Engineer: A tryptophan flanked by prolines marks this site on a bacterial gamma-glutamylcyclotransferase, and we have a 68-residue minibinder designed against it.

Target: MTSEPNVIFTYGTLRPDLGDRPEAHAFRASATHLGPASFQGKLYAISWYPGVVDSTDPSDRVTGDLYEIGTGPDFFEKLDTYEGCAPPWPEPYEYIRAIRDVTFNGRTESAWIYLFNWPITNQTCIESGDFANHTPRSR

Starting binder: MVEELARRIEEARTSEEVTRVFKRTWREYEESTDPEEQAGYTDLYVLAREKMMELLARELGIYFEPAN

Co-folded model of the target and the binder:
Amino acid sequence: MTSEPNVIFTYGTLRPDLGDRPEAHAFRASATHLGPASFQGKLYAISWYPGVVDSTDPSDRVTGDLYEIGTGPDFFEKLDTYEGCAPPWPEPYEYIRAIRDVTFNGRTESAWIYLFNWPITNQTCIESGDFANHTPRSR
Amino acid sequence: MVEELARRIEEARTSEEVTRVFKRTWREYEESTDPEEQAGYTDLYVLAREKMMELLARELGIYFEPAN
């Protein structure tokens, strides 16, 4: 029997210090910040917002934060829409919600994560793995 | 083709119009074997995403944006 995790790994503006949008505030009001965590993956600047893909290289680390989520039936429905991985957005969605291992307090934890789902062609890799220190996209 | 689709995205007045162009762009990407053409089409995905954010906010009265 497989149980779903009750934590979500955040790497963009849902992190505590990175965004002031009403949707980010609503997320944080319904969730509980647990602390910093990391994920084995590559971080890209997609636009003014980031995206993460899987990596098989253990040195590829993405810096983020874990939140414990609420158990309400609408939590992911609303978040999936906001993230662009549900209607009214057309398929193929920009992100997919998946379960991955993350490192938290020196331990491996299963967590939800939004992974970037479109092809990477010209996007800039954020080599530090930390969106907090990234300059917003140039225009 | 890429320039024509970009113009259609930018001139769209409804999310339905953007959706039609987005799906056309995705099909063109999938059929292309030219990396430069493919990069042009993926640039259009981002353009369509930004226009869709604008139109859905107007049509639904709420803001949609990836926060992650």

How do they meet?

Analyst: Binder helices 2 and 3 lie against that tryptophan, the target's W89, and its P90, W118 and P119. The binder's tail reaches target residues Y11 to L14, Y82 and E83. Every structure and binding effect here is computed by a prediction model, not measured.

Engineer: Binder V46, in helix 3, grazes target I46, S47 and W118. Does V46A improve binding?

Analyst: No, predicted binding is neither better nor worse, so the starting design remains the current lead. The pose shifts, and alanine brushes target S47, W48 and Y49. Valine probably contributes little in this pose.

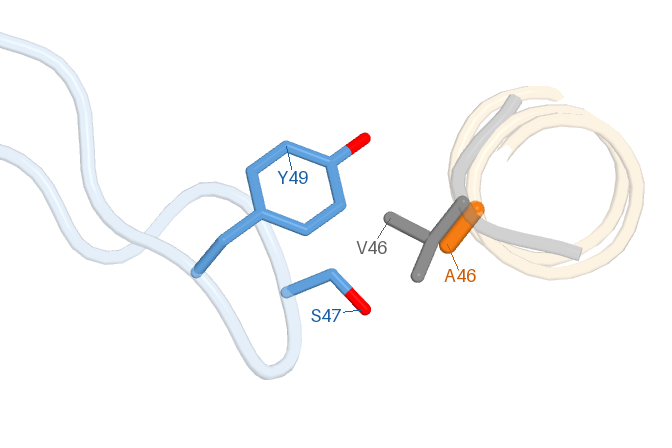
V46A near target S47 and Y49, with the old binder overlaid on the new pose: old side chain gray, new orange, target blue. The close-ups each come from a single predicted structure, whose polar contacts are dashed; some don't hold up in repeat predictions, and the text doesn't count them.

Engineer: In the binder's tail, E65 lies against target R21, W48 and Y82, forming a salt bridge with R21. Does E65F impair binding?

Analyst: No, modelled binding is left intact, and the lead stands. Phenylalanine loses the salt bridge and the Y82 contacts, but its ring against R21 and W48 may compensate.

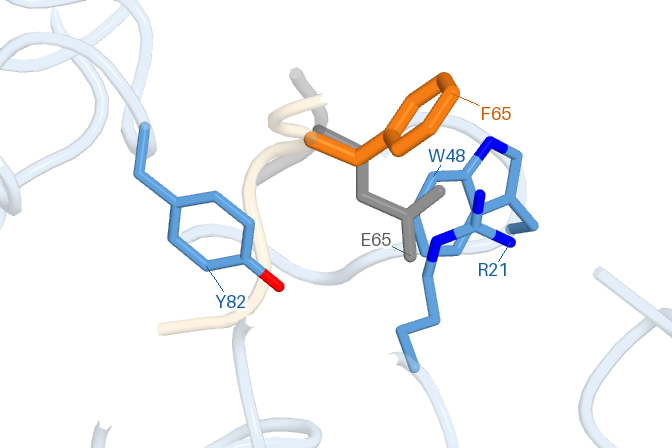
E65F with target R21, W48 and Y82.

Engineer: F22, in binder helix 2, rests on target P90, P92 and W118. Does F22L compromise recognition?

Analyst: Yes, predicted recognition suffers, so F22 stays. The pose shifts, and leucine meets W89 and P90 but loses P92 and W118. An aromatic ring probably spans this patch better.

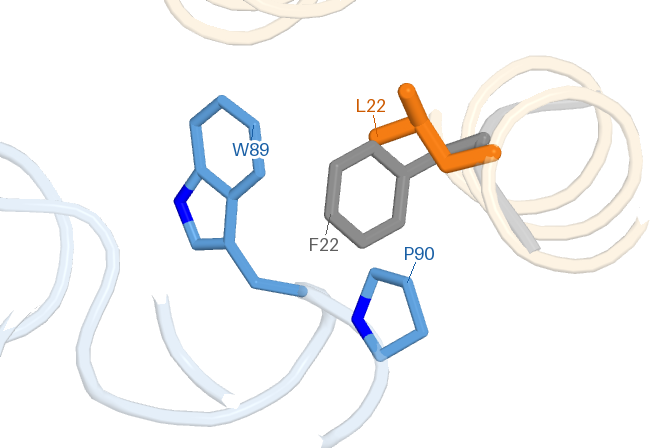
F22L near target W89 and P90, with the old binder overlaid on the new pose.

Engineer: Binder K23 skims target P90, while the terminal N68 hydrogen-bonds to target Y11, G12, P50, E83 and Y95. Is K23N/N68L an improvement?

Analyst: No, the prediction is about level, and neither is kept. N23 remains peripheral. L68 retains the backbone bonds to Y11 and G12 and lies against Y11, E83, Y95 and Y114, perhaps trading polar bonds for packing.

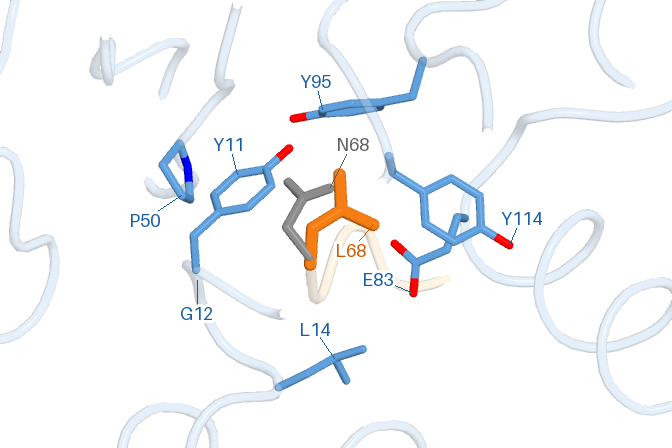
N68L among target Y11, G12, E83, Y95 and Y114.

Engineer: The tail's A67 touches target L14 and Y82, and its backbone bonds to T13 and E83. Does A67L weaken binding?

Analyst: No, predicted binding improves greatly, making this the current lead. Leucine preserves those contacts and reaches target E23, probably filling space that alanine leaves empty. Helix 3 also gains contacts with target N122 and W48.

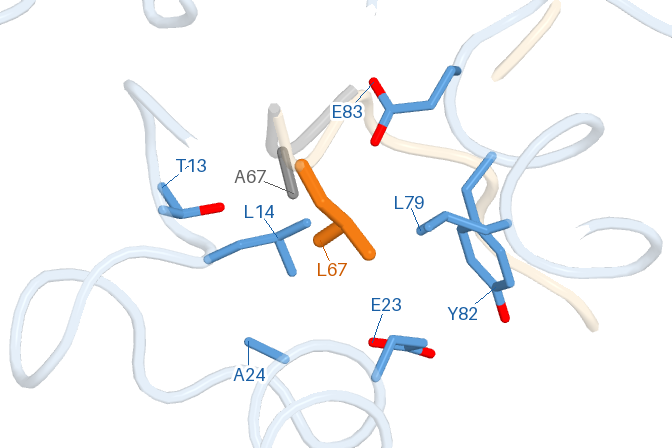
A67L with target T13, L14, E23, Y82 and E83.

Engineer: With L67 lodged there and binder V46 only brushing the target around W118, does V46A/L67N compromise recognition?

Analyst: Yes, severely in the model, and both are discarded. The pose shifts, neither new residue holds a steady contact, and binder T42 loses target P119 and T121. V46A was harmless earlier, which points toward polar asparagine in a leucine's place, but this step doesn't separate them.

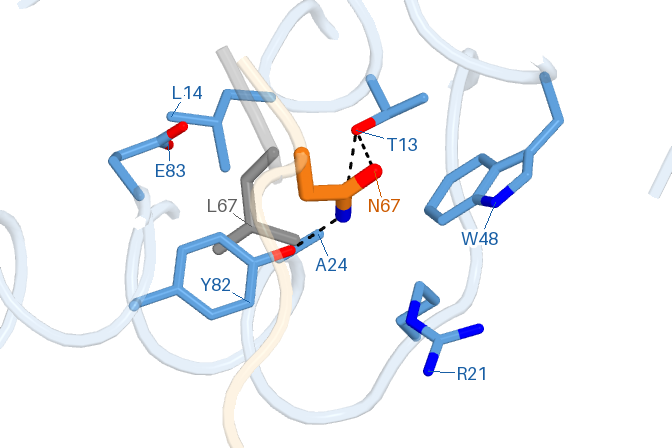
L67N with target T13, L14, Y82 and E83.

Engineer: Binder L56, in helix 3, covers target P88 and W89, and the tail's I62 touches target Y82. Does L56Y/I62T improve binding?

Analyst: Yes, an improvement is predicted, and the pair joins the current lead. Tyrosine keeps the packing and adds a hydrogen bond to P88's backbone, while threonine still touches Y82. That bond may help, but neither substitution can take sole credit.

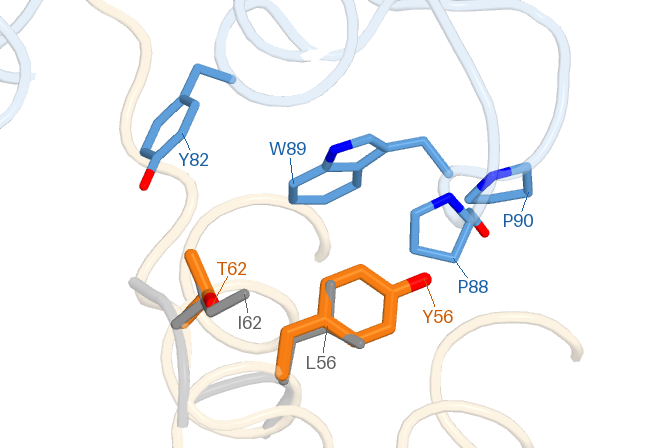
L56Y/I62T with target Y82, P88 and W89.

Engineer: E50, in binder helix 3, hydrogen-bonds to target S47, leans on W48 and pairs with R137. Does E50D impair binding?

Analyst: Yes, predicted binding falls sharply, so E50 stays. Aspartate retains only the W48 contact. It has the same charge but is one carbon shorter, probably too short for S47 and R137.

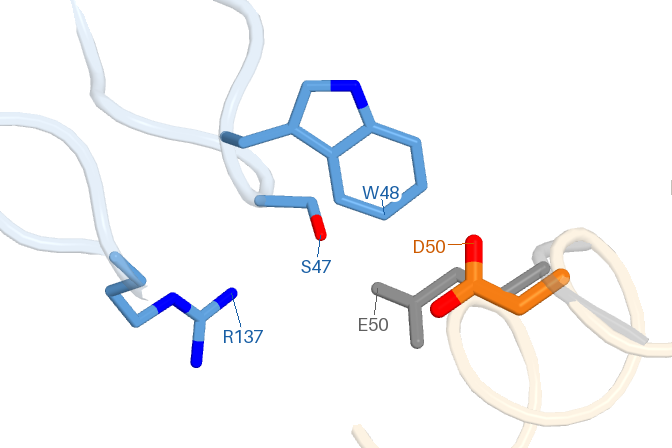
E50D with target S47, W48 and R137.

Engineer: Binder T62 touches target Y82, and E65 now has salt bridges to target R21 and R139 and a hydrogen bond to W48. Does T62Q/E65D compromise recognition?

Analyst: Yes, the modelled loss is large, and the lead stands. Q62 finds no steady partner, while D65 keeps the salt bridges but loses its hydrogen bonds to W48 and R21. Charge pairing alone seems insufficient, though either substitution could be responsible.

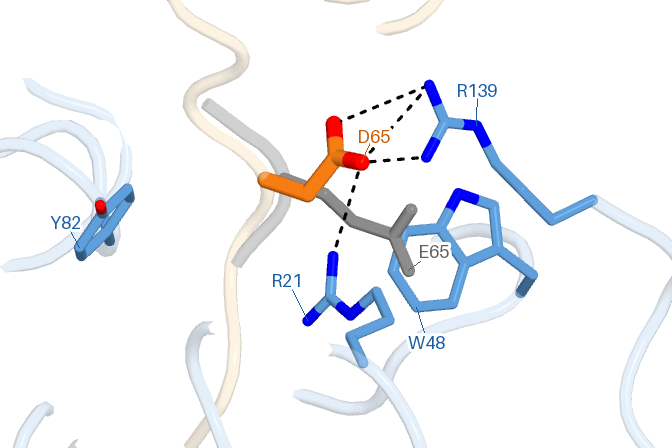
E65D with target R21, W48, Y82 and R139.

Engineer: The tail's Y63 has only glancing contact with target R21, W48, Y82 and R139. Is Y63P an improvement?

Analyst: No, computed binding is much the same, so Y63 stays. Proline merely grazes target W89, suggesting that the tyrosine ring carries little of the interface.

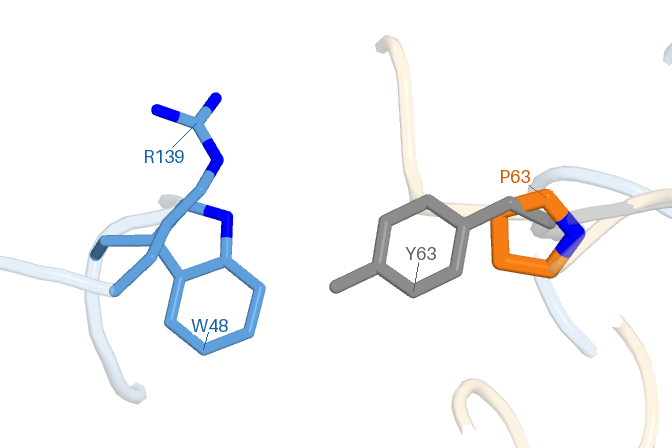
Y63P near target W48 and R139.

Engineer: Y45, in binder helix 3, sits against target W118 and P119. Does Y45M impair binding?

Analyst: No, it improves predicted binding and enters the current lead. Methionine contacts W118 alone, and binder V46 now settles against that tryptophan too. A slimmer, flexible side chain may let the helix fit more snugly.

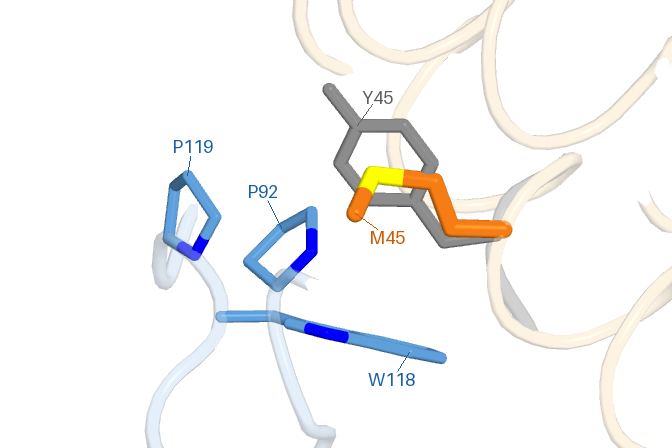
Y45M with target P92, W118 and P119.

Engineer: With V46 now resting on target W118, does V46P compromise recognition?

Analyst: Yes, predicted recognition drops steeply, and valine stays. Proline hardly reaches W118, and binder A39 loses target N122. Since alanine was tolerated in the starting design, the likely problem is proline disrupting the helix's backbone hydrogen bonding.

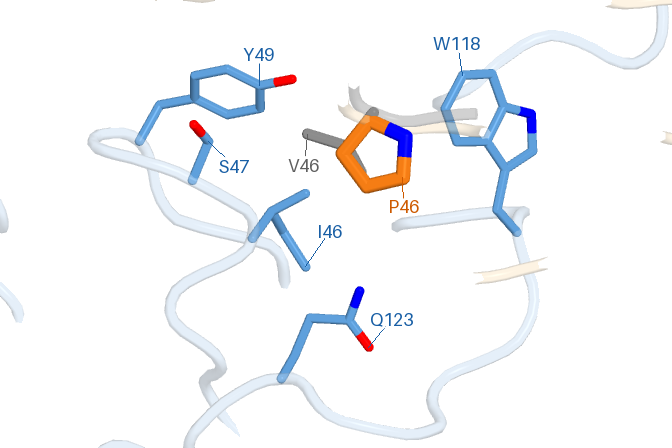
V46P near target I46, W118 and Q123.

Engineer: Binder E65 still links target R21, R139 and W48. Does E65W improve binding?

Analyst: No, a regression is predicted, so it is dropped. Tryptophan touches the same residues without the salt bridges or hydrogen bond, and binder E50 loses target W48 and R137. Phenylalanine was tolerated in the starting design, so greater bulk or the changed surroundings may matter more than charge alone.

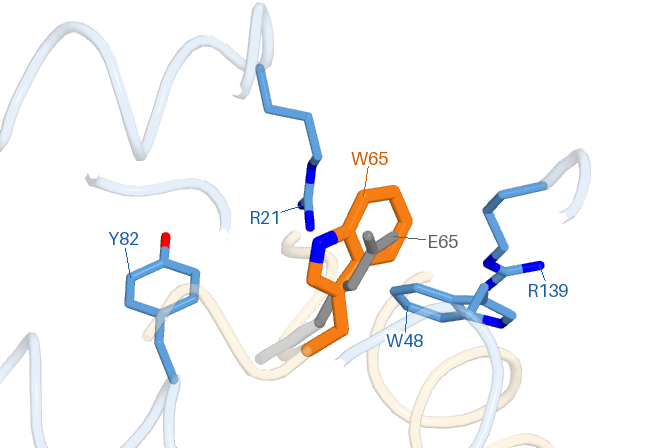
E65W with target R21, W48 and R139.

Engineer: Binder N68 bonds to target Y11, G12 and E83 and lies against Y95. Does N68V weaken binding?

Analyst: No, predicted binding holds, and the lead is unchanged. Valine keeps the backbone bonds and nestles against target Y11, P50 and Y95. The backbone appears to be the main anchor here.

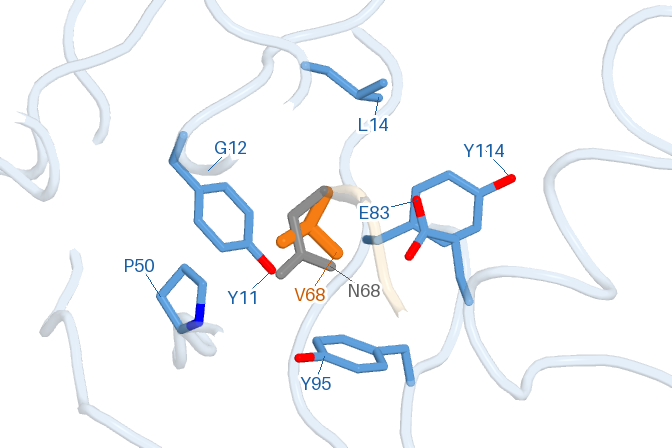
N68V among target Y11, G12, P50, E83 and Y95.

Engineer: The tail's F64 contacts target T81, Y82 and W89. Does F64Y compromise recognition?

Analyst: No, modelled recognition is unaffected, and F64 stays. Tyrosine makes the same contacts, with no evident partner for its hydroxyl.

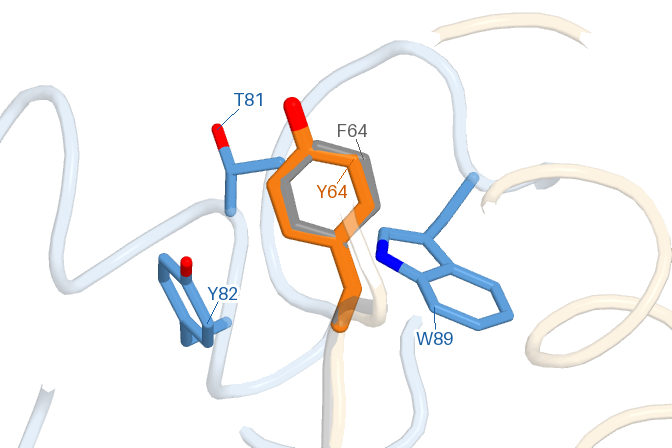
F64Y with target T81, Y82 and W89.

Engineer: Binder F22 still spans target P90, P92 and W118. Is F22Y an improvement?

Analyst: No, predicted binding is about equal, so the lead stands. Tyrosine retains the packing, adds target E91 and hydrogen-bonds to W118 and P92's backbone. Those bonds may only repay the cost of taking the hydroxyl out of water.

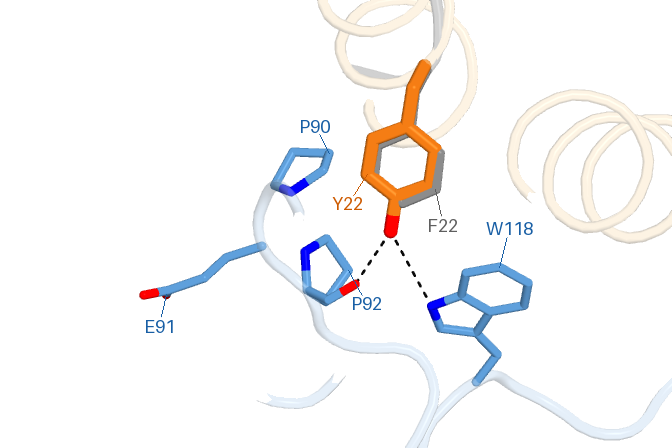
F22Y with target P90, E91, P92 and W118.

Engineer: Binder L67 fits against target L14, E23 and Y82. Does L67I impair binding?

Analyst: No, computed binding is preserved, though leucine stays. Isoleucine keeps the backbone bonds and exchanges Y82 for target L79. Either hydrophobic shape seems to fill the space.

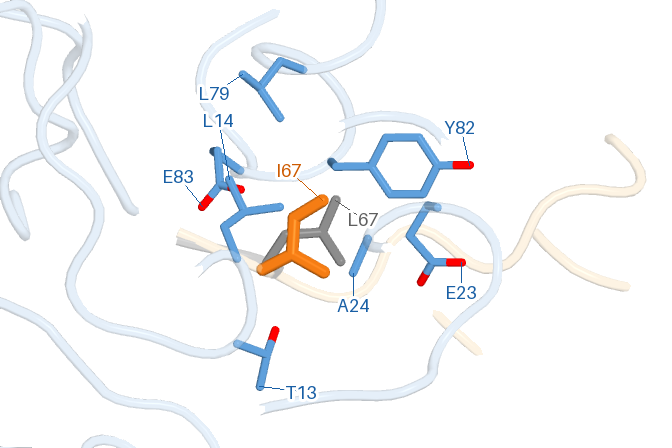
L67I with target L14, E23, L79 and Y82.

Engineer: Binder Y63 now bonds to target R21 through its backbone. Does Y63F compromise recognition?

Analyst: No, the prediction hardly moves, and it isn't adopted. Phenylalanine keeps that bond and leans on R21, so the hydroxyl looks dispensable.

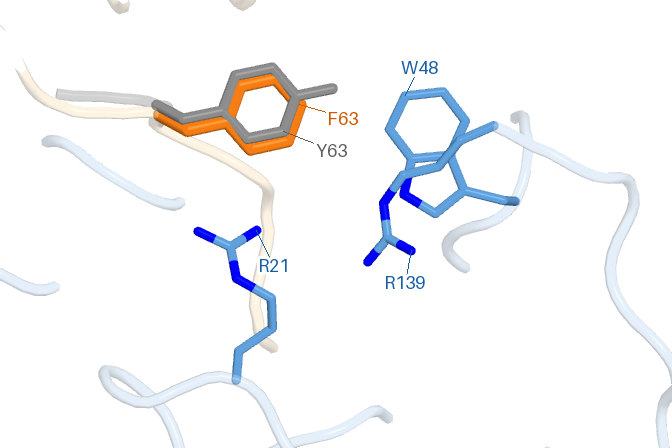
Y63F with target R21, W48 and R139.

Engineer: Binder T62 still touches target Y82. Does T62H improve binding?

Analyst: No, predicted binding is neither better nor worse, and T62 stays. Histidine only skims Y82, suggesting that this contact matters little.

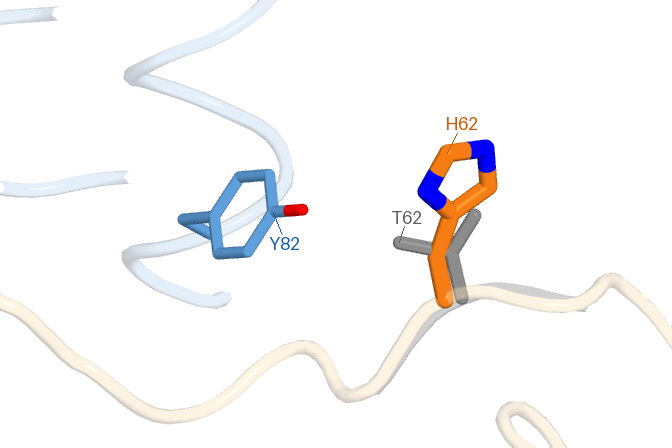
T62H beside target Y82.

Engineer: Which design comes out best overall?

Analyst: The one carrying Y45M/L56Y/I62T/A67L. Its modelled interface is confident, and it is predicted to bind far better than the starting design.

Final binder: MVEELARRIEEARTSEEVTRVFKRTWREYEESTDPEEQAGYTDLMVLAREKMMELYARELGTYFEPLN

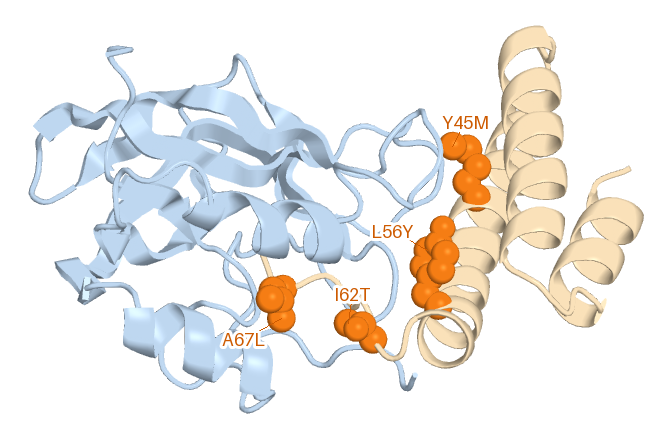
The final complex, with the target pale blue, the binder pale orange and side chains differing from the start as orange spheres.

Engineer: What does this target want from a binder?

Analyst: The predictions favor a tail anchored by backbone bonds to target Y11, G12, T13 and E83, with leucine or isoleucine at binder position 67. On the binder's helices, they favor an aromatic ring at 22 against the target's prolines, methionine at 45 beside W118, and glutamate at 50 to reach S47 and R137. Tyrosine at 56, over P88 and W89, is favored together with threonine at 62. Glutamate suits 65, while 63 and 68 tolerate varied side chains.

They disfavor leucine at 22, proline at 46, aspartate at 50 and tryptophan at 65, along with the pairs V46A/L67N and T62Q/E65D.